# Reshaping an antibody against a DUF1330 protein

A lysine stands out from a β-strand of the DUF1330 domain-containing protein of a Dehalococcoidia bacterium, amid greasy strand residues, a helix and nearby loops. An antibody Fv facing this site was altered through successive mutants, each built on the best design so far, called the reference. All structures and outcomes came from comparing computer predictions of the complex, and none was measured.

Target sequence: MAAYVLAQGRVEDREKLNQYLAGAGATLAPHNAKVLAFTEDPEVVEGEVPNNRFVLIEFPDVEMARAWYNSDGYAAVRGLRIESTPGTLVILEGMG

Starting antibody: VH: QVQLVQSGAEVKKPGSSVKVSCKASGGSFRLHPSSWVRQAPGQGLEWMGSIFLLFAAINYAQKFQGRVTITADESTSTAYMELSSLRSEDTAVYYCAREEYGAFAHWGQGTLVTVSS VL: DIQMTQSPSSVSASVGDRVTITCRASQGISHALNWYQQKPGKAPKLLIYAASYLNSGVPSRFSGSGSGTDFTLTISSLQPEDFATYYCQQGYLLSTFGQGTKVEIK

Numbering runs sequentially along each chain and follows no antibody scheme.

## Heavy-chain L31I

In CDR-H1, heavy-chain L31 rested on target V35 and A37. Swapping it for isoleucine left predicted binding about the same, and the reference was kept. The new side chain touched target V35 and L36, apparently trading one hydrophobic contact for a comparable one.

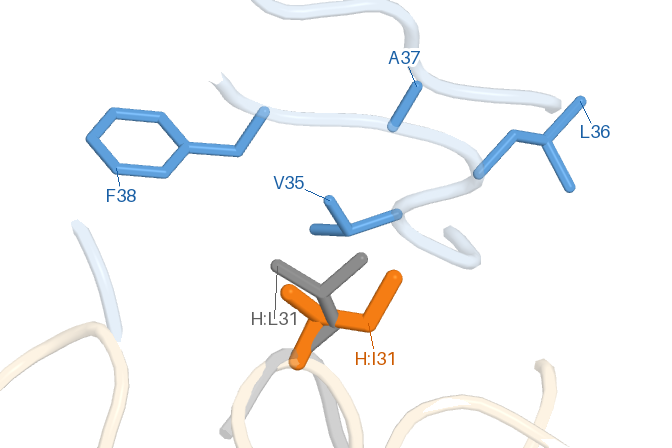
Heavy-chain L31I beside target V35 to F38, with the old side chain gray, the new one orange and the target blue. Each close-up shows one of several predicted models, with close polar atoms joined by dashes; the text counts only contacts that most of the models share.

## Heavy-chain L31Y, H32M and G102V, light-chain A32Y

Heavy-chain L31 and H32 lay along the target strand, the latter against K34, the central lysine. Heavy-chain G102 grazed target A29, N32 and A33, and light-chain A32 met target P30. The mutant scored far below the reference. It could not be placed reliably, so its contacts were unknown, though added bulk may have crowded the interface.

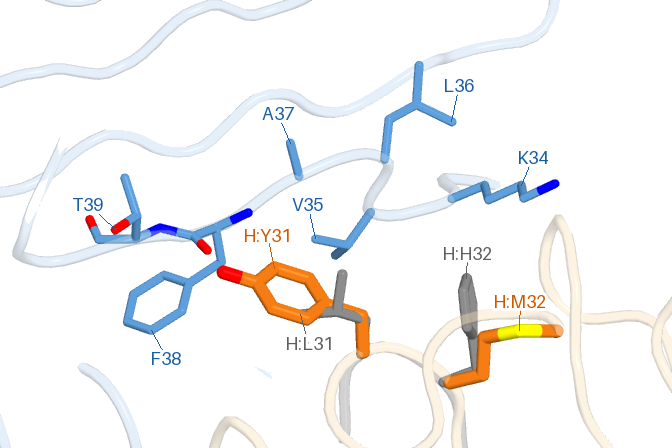
Heavy-chain L31Y and H32M, overlaid on the reference pose near target K34 to T39.

## Heavy-chain L31F, F52Y and E100R, light-chain Y53F

Besides heavy-chain L31 on the strand, these swaps altered heavy-chain F52, which touched target L28, and heavy-chain E100, salt-bridged to target K34. Light-chain Y53 had leaned on target P60 and hydrogen-bonded to D61. The modelled interaction became much weaker, with no dependable pose. An arginine facing a lysine was a plausible cause, but that swap was never tested alone.

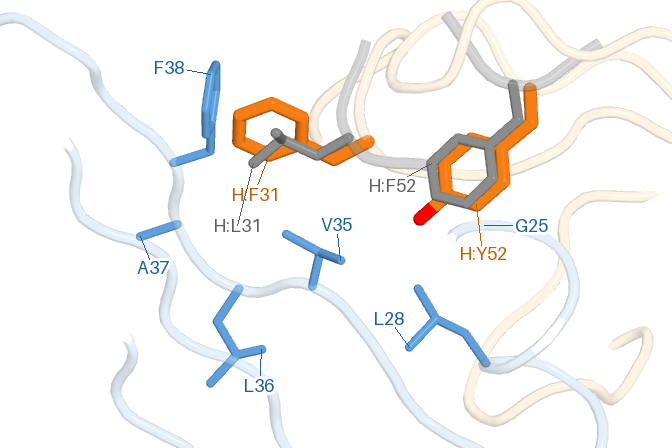
Heavy-chain L31F and F52Y with target G25, L28 and V35 to F38.

## Heavy-chain L31Y, L54I and Y101V, light-chain Y53Q

Heavy-chain Y101, in CDR-H3, lay against target K34 and hydrogen-bonded with N32, A33 and E58. Heavy-chain L31 and L54 shared target V35, while light-chain Y53 covered target P60. Together, the swaps were predicted to diminish binding sharply. No trustworthy arrangement emerged. Valine lacks tyrosine's reach and hydroxyl, which may have contributed.

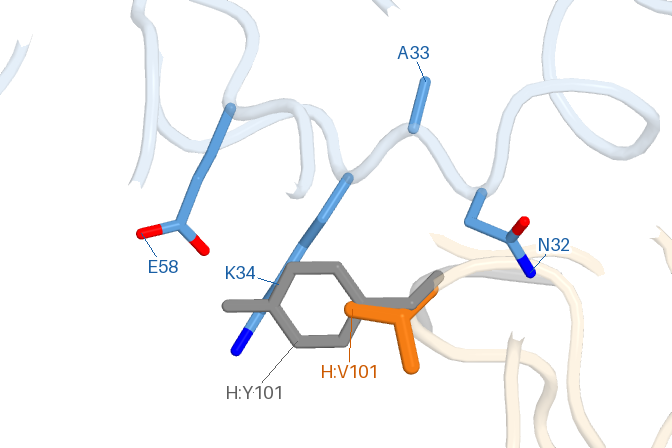
Heavy-chain Y101V among target N32, A33, K34 and E58.

## Heavy-chain L31I and F55L

Heavy-chain F55, in CDR-H2, spanned L21, A24, G25 and L28 of the target helix, and heavy-chain L31 sat on the strand. This pair scored far below the reference and yielded no clear pose. Because L31I alone had been neutral, suspicion fell on F55L. Alanine and glycine leave a shallow patch on a helix, which a flat ring probably covered better than leucine.

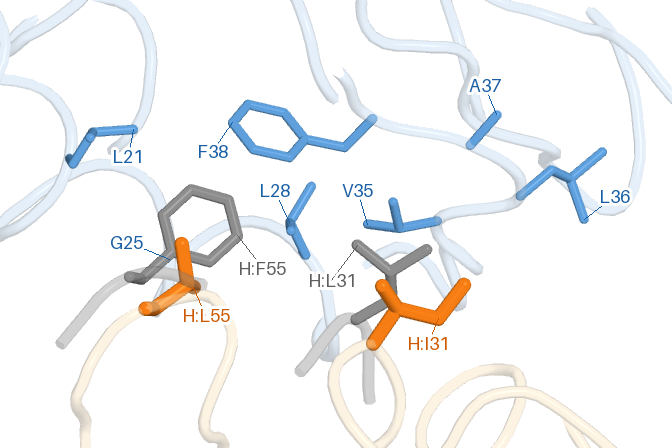
Heavy-chain F55L and L31I with target L21, G25, L28 and V35 to F38.

## Heavy-chain L31P and F55Y, light-chain A50V and Y92F

Heavy-chain L31 and F55 touched the strand and helix, while light-chain A50 and Y92 met target N32 and P30, respectively. Predicted binding fell steeply. The placement was too uncertain to read. Proline might have distorted CDR-H1, but any of the swaps could have shared the blame.

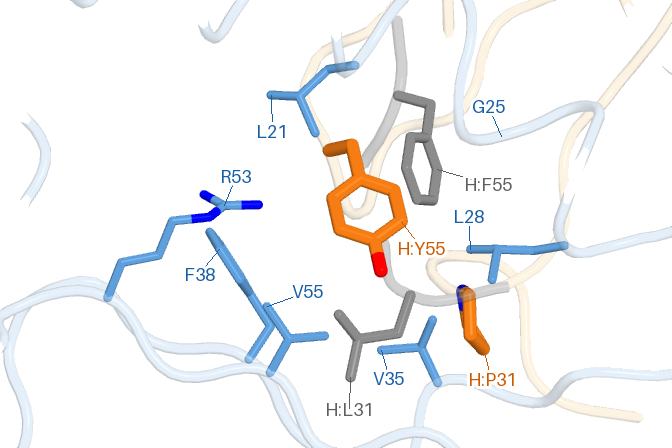
Heavy-chain F55Y and L31P near target L21, G25, L28, V35 and F38.

## Heavy-chain A57Y

Heavy-chain A57, in CDR-H2, had no lasting contact with the target. Tyrosine there was predicted to boost binding, and this mutant became the reference. The ring reached target A26, suggesting that a larger side chain extended the antibody's hold along the helix.

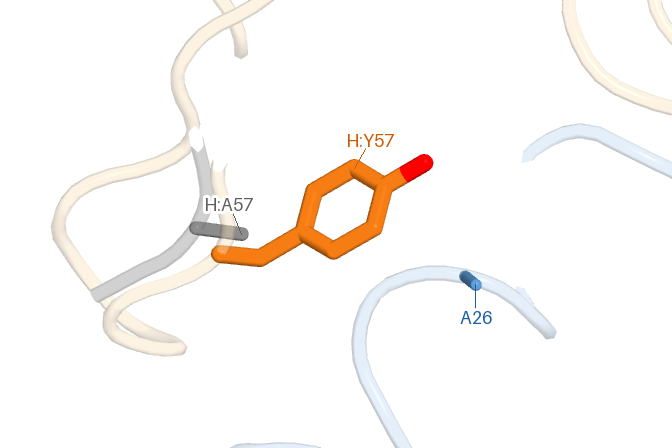
Heavy-chain A57Y beside target A26.

## Heavy-chain Y101H, light-chain G91S

Heavy-chain Y101 engaged target N32, A33, K34 and E58, whereas light-chain G91, in CDR-L3, only brushed target A29 and P30. The modelled interaction got stronger, and both swaps were carried forward.

Histidine preserved the hydrogen bonds, although it no longer packed against target E58. Serine added a faint touch on target N32, and light-chain A50 now reached target M64. A smaller polar ring may have let the surfaces settle closer, but neither swap could be credited separately.

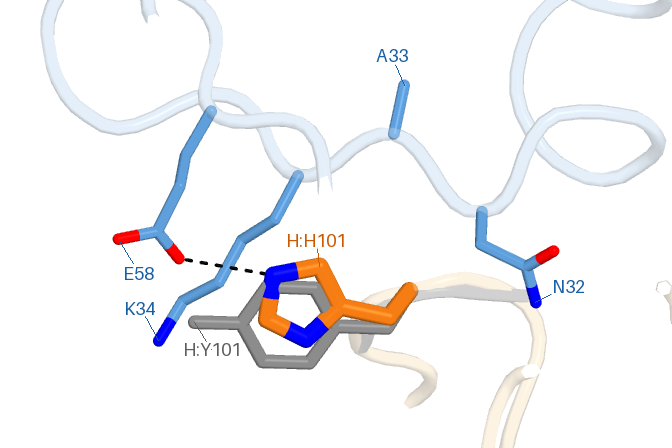
Heavy-chain Y101H with target N32, A33, K34 and E58.

## Heavy-chain L31F and L54V

Heavy-chain L31 covered target V35 and A37, and heavy-chain L54 covered target V35 and F38. The mutant scored below the reference. Phenylalanine touched target V35 and F38 but left A37, while the shorter valine held only F38. The paired leucines seemed to fit this hydrophobic strand better.

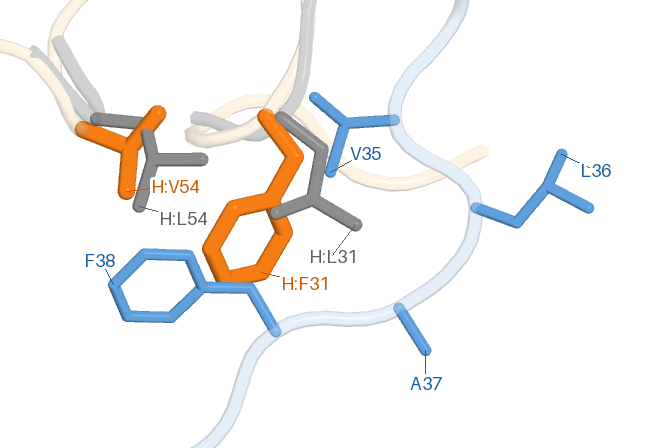
Heavy-chain L31F and L54V along target V35 to F38.

## Light-chain L93E

Light-chain L93, in CDR-L3, did not consistently touch the target. With glutamate, the modelled interaction was essentially unchanged, and the swap was not retained. The new residue also found no partner, which probably explained why its charge mattered so little.

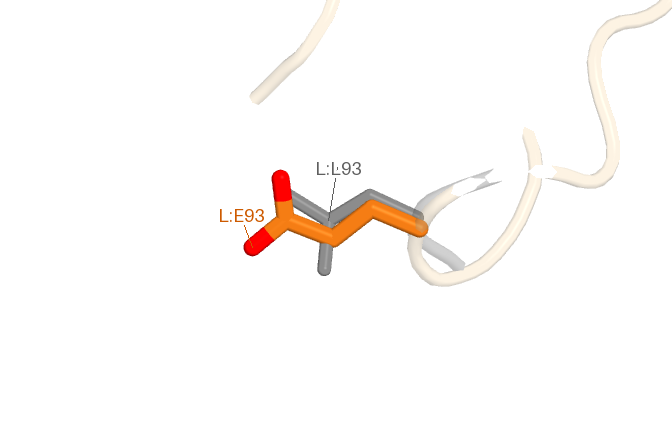
Light-chain L93E, with no target residue near enough to show.

## Heavy-chain L31K and F55Y

Heavy-chain L31 and F55 offered nonpolar surfaces to the target's strand and helix. These replacements were predicted to diminish binding. Lysine lay against target V35 and L36 and hydrogen-bonded to their backbone, and tyrosine kept the helix contacts. Partly burying a charge or a hydroxyl may have cost more than the new bonds repaid.

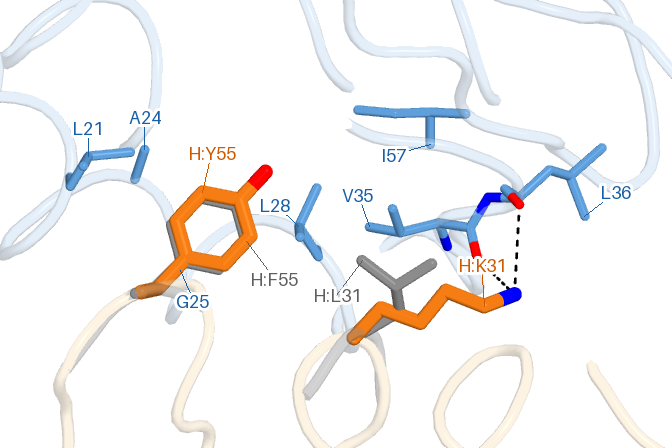
Heavy-chain F55Y and L31K with target L21, A24, G25, L28, V35 and L36.

## Heavy-chain H32D, F52M and Y57L, light-chain A32V

Heavy-chain H32, F52 and Y57 touched target K34, L28 and A26, respectively, and light-chain A32 touched target P30. The modelled interaction weakened greatly.

Aspartate formed a salt bridge with target K34, but methionine only skimmed target L28 and V35. Leucine met target G25, and valine stayed on target P30. Elsewhere, heavy-chain H101 lost its backbone bond to target A33, and light-chain A50 parted from target M64. The new charge pair apparently could not offset a poorer overall fit.

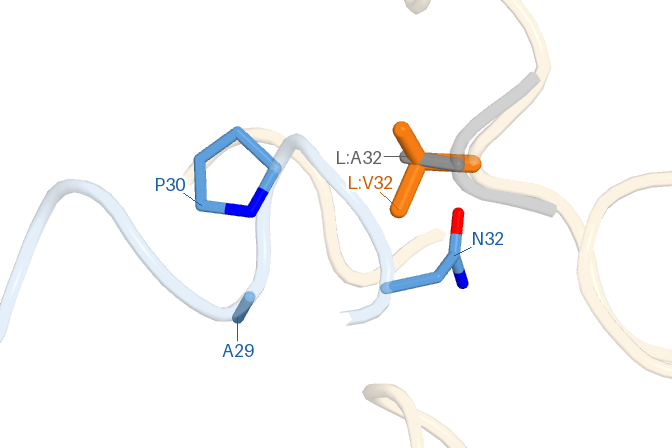
Light-chain A32V next to target A29, P30 and N32.

## Heavy-chain Y57I and G102A

Heavy-chain Y57 rested on target A26, and heavy-chain G102 hovered by target A29, N32 and A33. This mutant scored about level with the reference, which stayed in place. Isoleucine contacted target G25 and alanine pressed on target A29. However, heavy-chain L31 lost target V35, and heavy-chain H101 lost its backbone bond to target A33, so gains and losses may have cancelled.

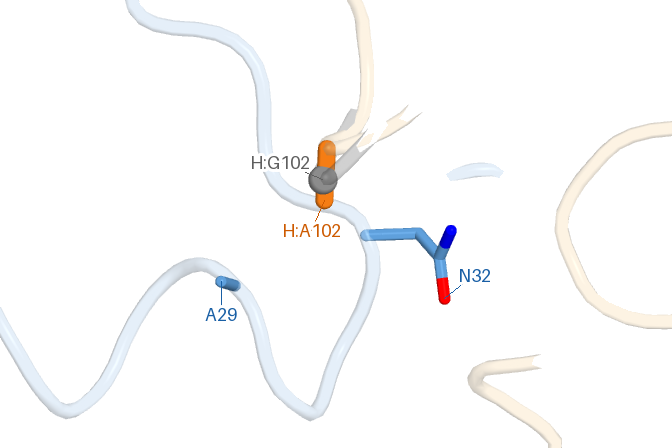
Heavy-chain G102A with target A29 and N32.

## Light-chain Y53T and S91G

Light-chain Y53, in CDR-L2, held target P60 and D61, while light-chain S91 lightly touched target A29, P30 and N32. Predicted binding diminished. Threonine made no stable contact, the restored glycine missed target N32, and light-chain A50 lost target M64. Removing the tyrosine's packing and hydrogen bond was a likely cause, though the reversion may also have mattered.

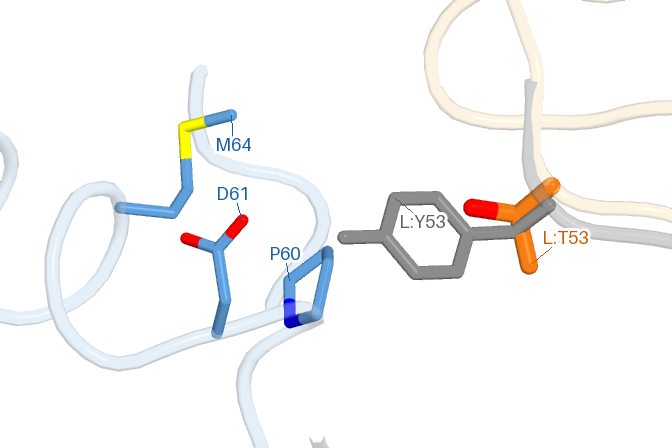
Light-chain Y53T opposite target P60, D61 and M64.

## Heavy-chain R30K

Heavy-chain R30, in CDR-H1, lay against target F38. The swap made no appreciable difference to predicted binding and was set aside. Lysine kept the contact, presumably because it offered a similarly long, positively charged side chain.

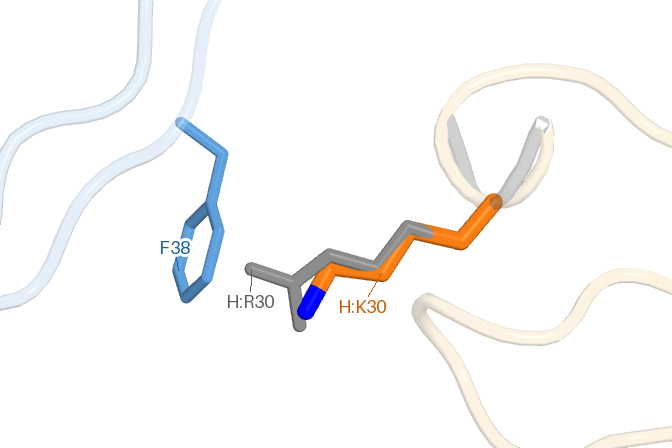
Heavy-chain R30K beside target F38.

## Heavy-chain R30K and S34T, light-chain S30E and N55Q

Of the original residues here, only heavy-chain R30 had a steady partner, target F38. The combination scored above the reference and replaced it. Lysine now merely grazed target F38, glutamate brushed target H31, and the threonine and glutamine made no persistent contact. These contacts did not explain the gain.

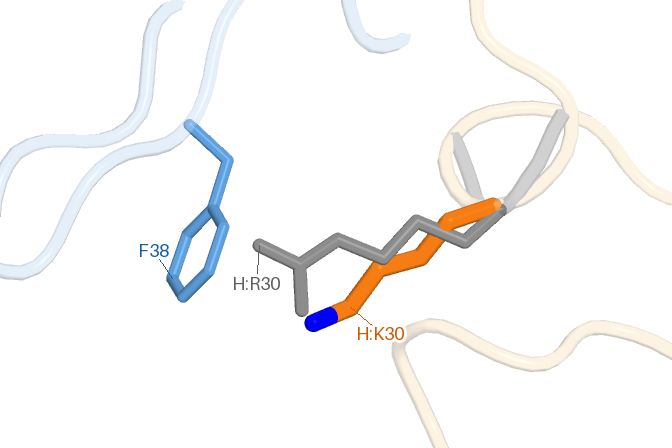
Heavy-chain R30K in this combination, with target F38.

## The resulting antibody

That mutant was the best overall and scored far above the starting design. It carried heavy-chain R30K, S34T, A57Y and Y101H, with light-chain S30E, N55Q and G91S. Its interface was confidently predicted and included a hydrogen bond from heavy-chain H32 to the backbone of target V35.

Final antibody: VH: QVQLVQSGAEVKKPGSSVKVSCKASGGSFKLHPTSWVRQAPGQGLEWMGSIFLLFAYINYAQKFQGRVTITADESTSTAYMELSSLRSEDTAVYYCAREEHGAFAHWGQGTLVTVSS VL: DIQMTQSPSSVSASVGDRVTITCRASQGIEHALNWYQQKPGKAPKLLIYAASYLQSGVPSRFSGSGSGTDFTLTISSLQPEDFATYYCQQSYLLSTFGQGTKVEIK

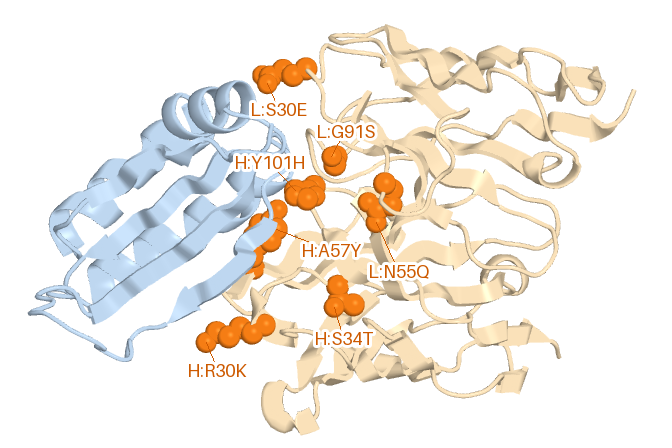
The whole complex, with the target pale blue, the antibody pale orange and side chains changed from the start as orange spheres.

## What this target wants from a binder

On the target helix, the predictions favored broad hydrophobic cover: phenylalanines at heavy-chain 52 and 55, and a large side chain at heavy-chain 57, where tyrosine gave the only gain traceable to a single swap. On the strand, they favored aliphatic residues, with leucine or isoleucine at heavy-chain 31 and leucine at heavy-chain 54.

Around target K34, the preferred designs kept the salt bridge from heavy-chain E100, packing from heavy-chain H32, and a polar ring at heavy-chain 101 that hydrogen-bonded to target E58. Histidine there did best, in company with light-chain S91. Light-chain Y53 covered target P60 and D61, while light-chain A32 and Y92 met target P30.

The predictions argued against shrinking heavy-chain F55. Less certainly, since these swaps came in groups, they disfavored reversing the charge facing target K34, adding polar groups to the hydrophobic contacts, enlarging light-chain A32 or A50, and replacing light-chain Y53.